# Nanobody variants against Rrp6

The target was the exosome complex exonuclease Rrp6 from Schizosaccharomyces pombe.

Target sequence: GREALMIYRALHDWRDSVARKEDESVRYVLPNRLLIAIAASKPVEAADVFSISKQLTPIARMYVEDIVKVVQEAEKLYNEQ

Starting nanobody (VHH), numbered sequentially along the chain: EVKLVESGGGLVQPGGSLRLSCAASGFTFDDYAMGWYRQTPGKQRDLVADITSGGWTFYGDSVKGRFTISRDNTKNTVYLQMNSLKPEDTAVYYCAASMHFYNEDYDYWGQGTQVTVSS

This is the structural model for those sequences.
Amino acid sequence: GREALMIYRALHDWRDSVARKEDESVRYVLPNRLLIAIAASKPVEAADVFSISKQLTPIARMYVEDIVKVVQEAEKLYNEQ
Amino acid sequence: EVKLVESGGGLVQPGGSLRLSCAASGFTFDDYAMGWYRQTPGKQRDLVADITSGGWTFYGDSVKGRFTISRDNTKNTVYLQMNSLKPEDTAVYYCAASMHFYNEDYDYWGQGTQVTVSS
């Protein structure tokens, strides 16, 4: 739906910024399949991300709390509209 | 030694069904994402379906609504139920395993099983 799309866009932009910061490919930061699943599942804590995939890349694991924050911020923006 | 062994391929008429199985050993199956890919002669392998360790599924556009991927972690097996088969589905089907979905690189691949859809 519209909310999931808004979350997806926020995660996509966040992933681009981390990829540039870490000089890594976007796929290594957060694979597309996980990005899509995260946007749909709307995690509220890191454990929710691990319920989608038990193993994350080292970069995704390092930033797992940021992923949750991005989702939460996007949800807040959606609800304010 | 890691092994992925596909089974269930064969010759089937258009509109028919097949169920593929992939028995996995030599790694902690529960931790891995599993997938099915297919390849026709002269072409690259194409995604058919993936399933994460947590059970989230993804499908190639041409098979959505017709194919279903599933896994049974108690049997270390991933399945592909193929319904409403078309001649275009003719290919060698490969089972694959990846810890991270990283870079579309799968860590392990099976030998493949032939599926032929022909009248």

All structures and binding outcomes here were predictions, with no experimental measurement of affinity behind them.

## Tyrosine 102 to tryptophan

The first mutant changed tyrosine 102, in the binder's CDR3, to tryptophan. The tyrosine lay against target Tyr28 and Thr57. By the model, the mutant was less likely to bind than the starting design, which was retained.

Tryptophan reached the same two residues, and binder Glu104 gained a salt bridge to target Arg27. However, binder Asp50, Phe58 and Met99 lost their packing against target Arg33, Ile36 and Gln55, respectively. Making room for the larger ring may have loosened the fit elsewhere.

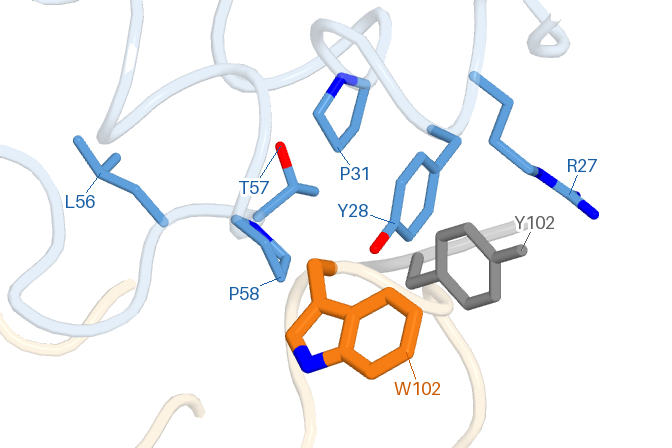
Tyrosine 102 to tryptophan, with the old side chain in gray, the new one in orange and target residues, including Tyr28 and Thr57, in blue. Here and below, any dashes link polar atoms that lie close in one sampled model; the text counts only contacts that most of the models share.

## Tyrosine 102 to leucine

The same tyrosine, beside target Tyr28 and Thr57, was next changed to leucine. This mutant was probably inferior to the starting design by the score and was set aside.

Leucine met target Arg27 and Pro31 instead. Binder Asn103 gained a hydrogen bond to target Arg33, but binder Asp50 and Phe58 again lost packing contacts. The gains may not have made up for the losses.

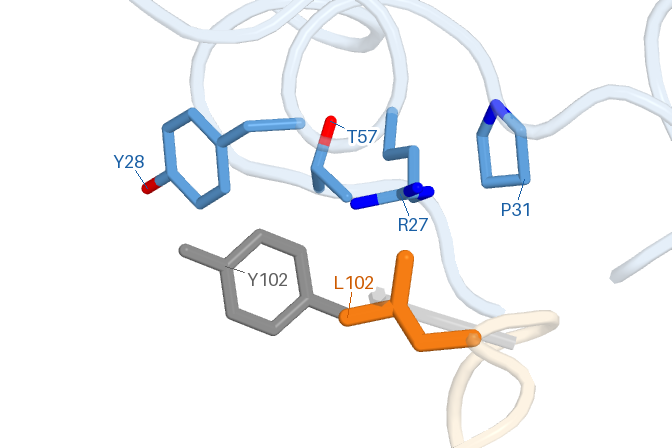
Tyrosine 102 to leucine, with target Arg27, Tyr28, Pro31 and Thr57.

## Asparagine 103 to serine

Asparagine 103 in CDR3, which rested against target Arg27, became serine. The model rated this mutant as probably less likely to bind, so the starting design stayed.

Serine only grazed target Arg33. Binder Tyr102 picked up target Arg27 and Pro31, while binder Phe101 lost its contact with that proline. These mixed changes offered no clear explanation.

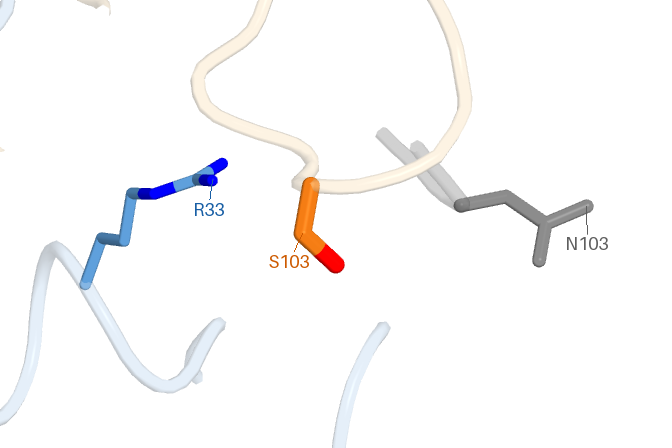
Asparagine 103 to serine near target Arg33, with the old binder overlaid on the new pose.

## Asparagine 103 to glycine

Changing asparagine 103 to glycine removed the side chain that had met target Arg27. The mutant was superior by the score and became the best design so far.

Glycine made only a marginal contact with target Arg27, and binder Phe101 lost contact with target Pro31, so added packing could not account for the gain. Glycine may have allowed a CDR3 backbone shape that was harder to reach with asparagine or serine.

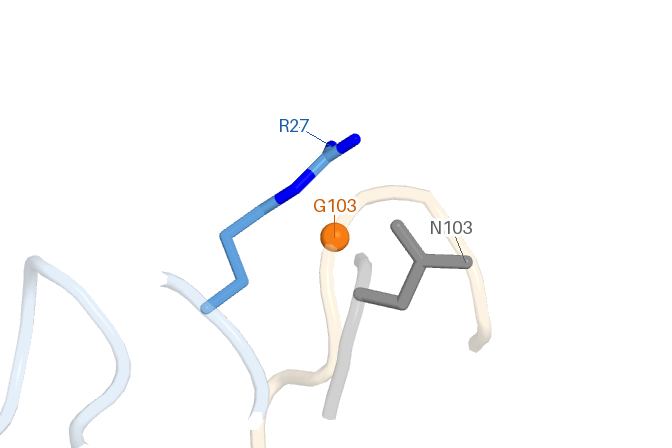
Asparagine 103 to glycine, with target Arg27.

## Aspartate 105 to serine

With Gly103 carried forward, aspartate 105 in CDR3 was changed to serine. The aspartate had no consistent contact with the target. By the model, this mutant was far less likely to bind, and the edit was dropped.

The nanobody could no longer be placed reliably on the target. Direct contacts did not explain this, although the aspartate may have supported the loop's shape or supplied useful negative charge near the target's arginines.

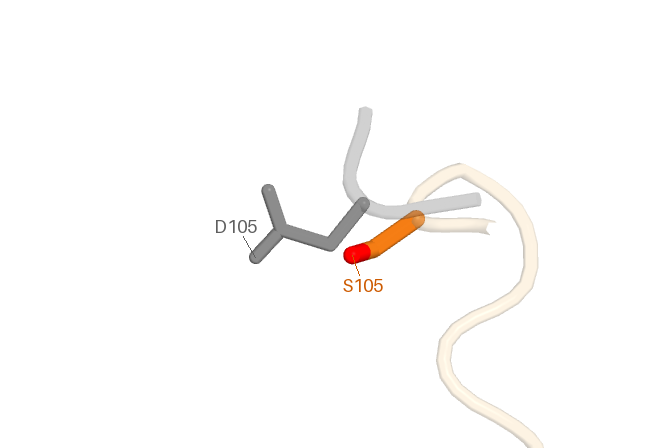
Aspartate 105 to serine in the binder's CDR3.

## Serine 53 to asparagine

Serine 53 in the binder's CDR2, which hydrogen-bonded to the backbone of target Lys54, became asparagine. The score put this mutant far below the best design so far.

Its position on the target was uncertain. Asparagine can also form hydrogen bonds, but its longer amide side chain may not have fitted so close to the target backbone.

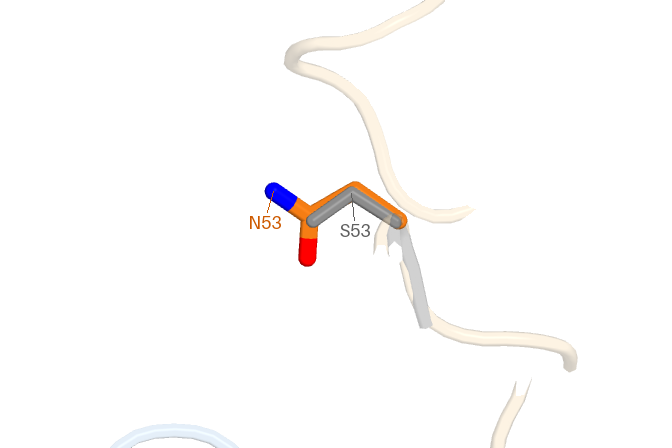
Binder serine 53 to asparagine, with the old binder overlaid on the new pose.

## Serine 53 to alanine

Changing binder serine 53 to alanine removed the hydroxyl from the residue bonded to the backbone of target Lys54. Binding was far less likely by the model, and serine was kept.

No dependable binding arrangement emerged. Since alanine is small, bulk alone could not explain both results at this position, which suggested that the serine's hydrogen bond mattered.

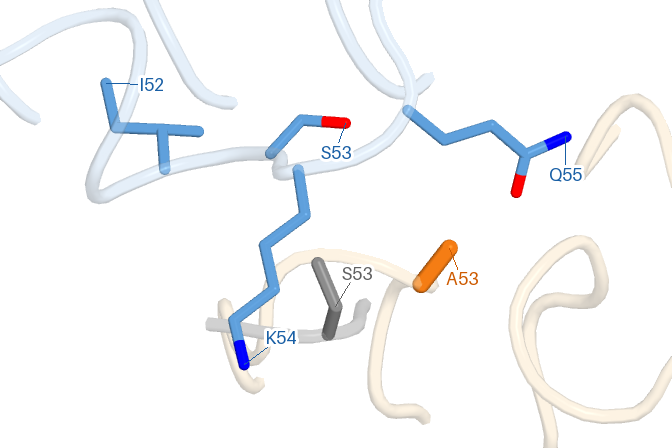
Binder serine 53 to alanine, with target Ile52, Ser53, Lys54 and Gln55.

## Aspartate 105 to asparagine

Binder aspartate 105, still without a steady partner on the target, was changed to asparagine, which has a similar shape but no charge. The mutant was far inferior by the score and was not carried forward.

As with serine at this position, the model could not settle on a placement. Together, the two edits pointed to a need for the carboxylate itself.

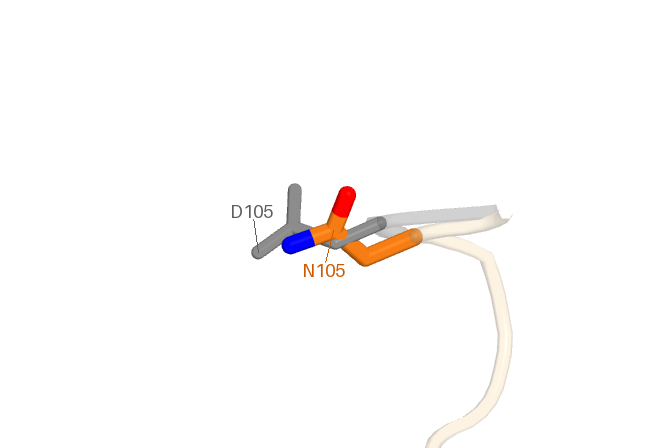
Aspartate 105 to asparagine in the binder's CDR3.

## Aspartate 31 to asparagine

Aspartate 31 in CDR1 touched target Gln55 in the best design so far and was changed to asparagine. By the model, the mutant was about as likely to bind, and aspartate stayed.

Asparagine kept the contact with target Gln55, and binder Glu104 gained packing and a salt bridge with target Arg27, to no net benefit. The charge at binder position 31 seemed to matter little.

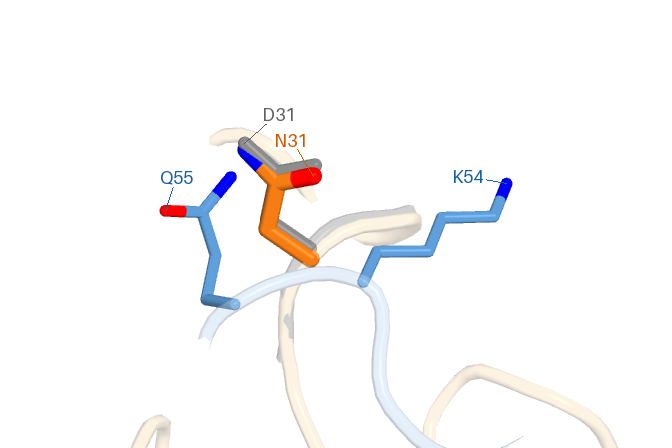
Aspartate 31 to asparagine, with target Lys54 and Gln55.

## Histidine 100 to tyrosine

Histidine 100 in CDR3 lay along the target loop residues Gln55, Leu56 and Thr57. Changing it to tyrosine made the nanobody more likely to bind, by the model, and this mutant became the best design so far.

Tyrosine kept all three partners. Binder Ser53 also settled against target Lys54, and binder Phe101 against target Thr57. The larger ring may have covered the loop more fully and helped seat these other residues.

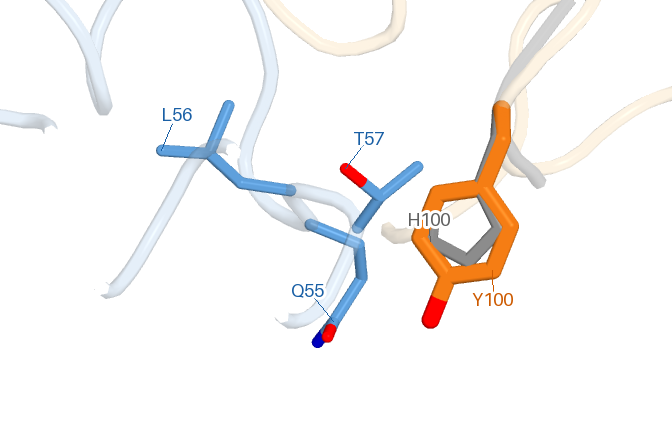
Histidine 100 to tyrosine, with target Gln55, Leu56 and Thr57.

## Tyrosine 102 to valine

In the binder carrying Tyr100 and Gly103, tyrosine 102 now leaned on target Arg33. It was changed to valine. The mutant was far superior by the score and took over as the best design so far.

Valine contacted both Arg33 and Leu34 on a target helix, and binder Glu104 reached target Pro31. Binder Asp50 lost its packing against target Arg33 but kept the salt bridge. A compact, beta-branched hydrophobic side chain probably fitted this helix better than a large ring. Tryptophan and leucine were also bulkier, but they had been tried before the neighboring edits, so that comparison was indirect.

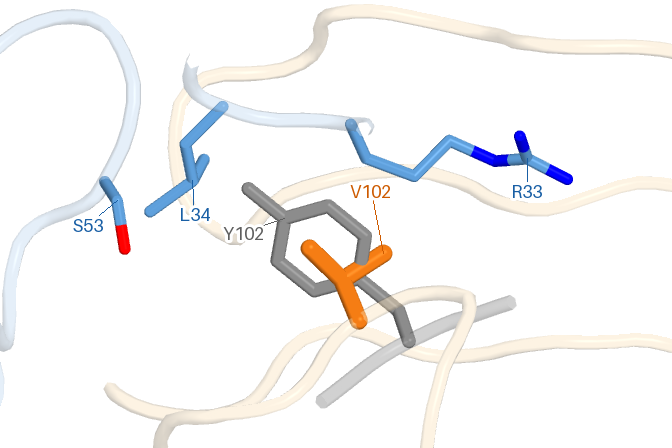
Tyrosine 102 to valine, with target Arg33, Leu34 and Ser53.

## Glycine 54 to serine

Glycine 54 in CDR2, whose backbone hydrogen-bonded to the backbone of target Ile52, became serine. The model judged this mutant far less likely to bind than the best design so far.

Serine bonded to the backbone of target Phe50 and Lys54 and touched target Ile52 and Ser53, but the nanobody shifted. Binder Asp30 and Asp31 gained polar contacts with target Lys54, while binder Thr52, Trp56 and Phe58 lost packing against target Ile52, Ala40 and Ile36, respectively. The added side chain probably displaced CDR2, at a cost in hydrophobic contact that the new bonds did not repay.

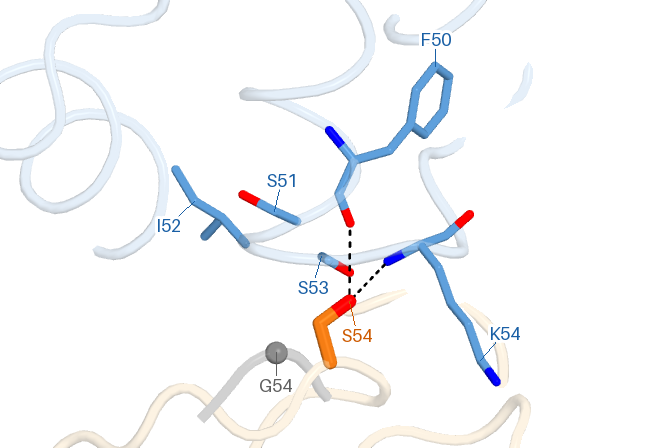
Glycine 54 to serine, with target residues Phe50 through Lys54.

## Serine 53 to tyrosine

Binder serine 53, which by now both touched target Lys54 and bonded to its backbone, was changed to tyrosine. By the score the result was far inferior, and the edit was discarded.

Tyrosine lay against target Lys54 without the hydrogen bond. CDR3 also rearranged, with Phe101 moving from target Tyr28 and Thr57 to Arg33, and Val102 from target Arg33 to Tyr28. All three replacements at binder position 53 were consistent with a need for a hydroxyl on a short side chain.

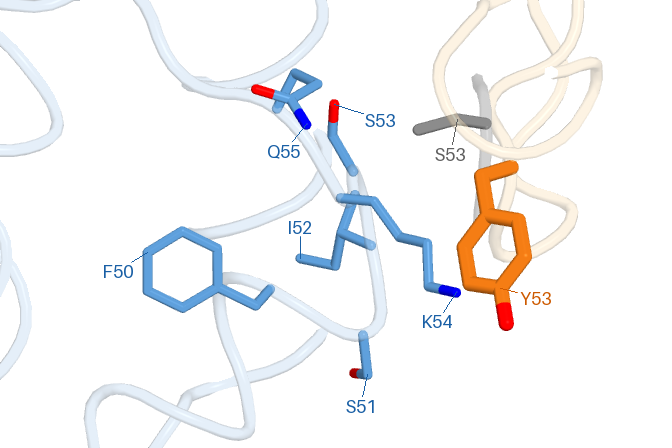
Binder serine 53 to tyrosine, with target residues Phe50 through Gln55.

## Aspartate 50 to tyrosine

Aspartate 50 in CDR2, which formed a salt bridge with target Arg33, became tyrosine. This mutant was far less likely to bind, by the model, so aspartate was retained.

The prediction gave no trustworthy position for the nanobody. Loss of the charge pair, crowding by the ring, or both could have been responsible.

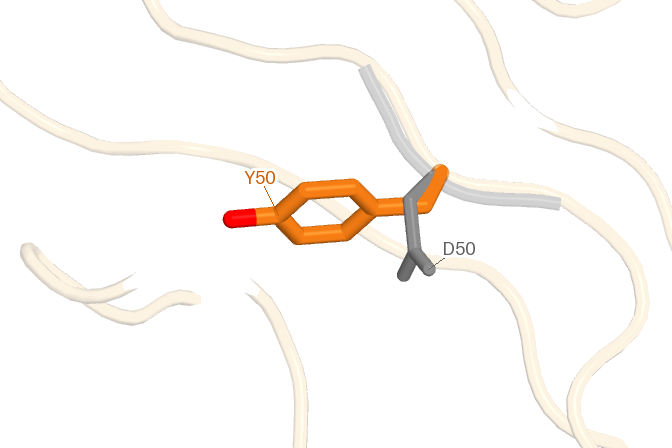
Aspartate 50 to tyrosine, with the old binder overlaid on the new pose.

## The resulting design

The best design overall combined histidine 100 to tyrosine, tyrosine 102 to valine and asparagine 103 to glycine. It was far superior to the starting design by the score, and its interface was predicted with confidence.

Final sequence: EVKLVESGGGLVQPGGSLRLSCAASGFTFDDYAMGWYRQTPGKQRDLVADITSGGWTFYGDSVKGRFTISRDNTKNTVYLQMNSLKPEDTAVYYCAASMYFVGEDYDYWGQGTQVTVSS

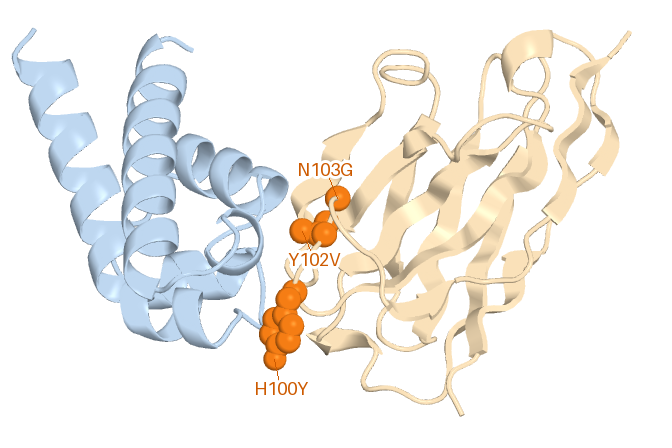
The whole final complex, with the target in pale blue, the binder in pale orange and side chains that differ from the start as orange spheres.

## What the predictions favored

In CDR2, the predictions favored aspartate at 50 to pair with target Arg33, and serine at 53 and glycine at 54 to bond to the backbone of target Lys54 and Ile52. Binder Thr52 added another bond to that backbone. The binder's aromatic Trp56 covered target Ala37, Ala40, Ser41 and Ile52, and its Phe58 covered target Arg33 and Ile36. These last three binder positions were never varied.

In CDR3, they favored tyrosine at 100 along target Gln55 to Thr57, a compact hydrophobic valine at 102 against target Arg33 and Leu34, and glycine at 103. Binder Met99, Phe101 and Glu104 supplied further contacts. Binder position 105 appeared to need its acid, which formed a salt bridge with target Arg27 in the final design, whereas position 31 accepted aspartate or asparagine.

By the model, the binder edits to avoid were removing the charge at 105, putting a bulky neutral residue at 50, replacing the serine at 53, adding a side chain at 54 and placing a large residue at 102.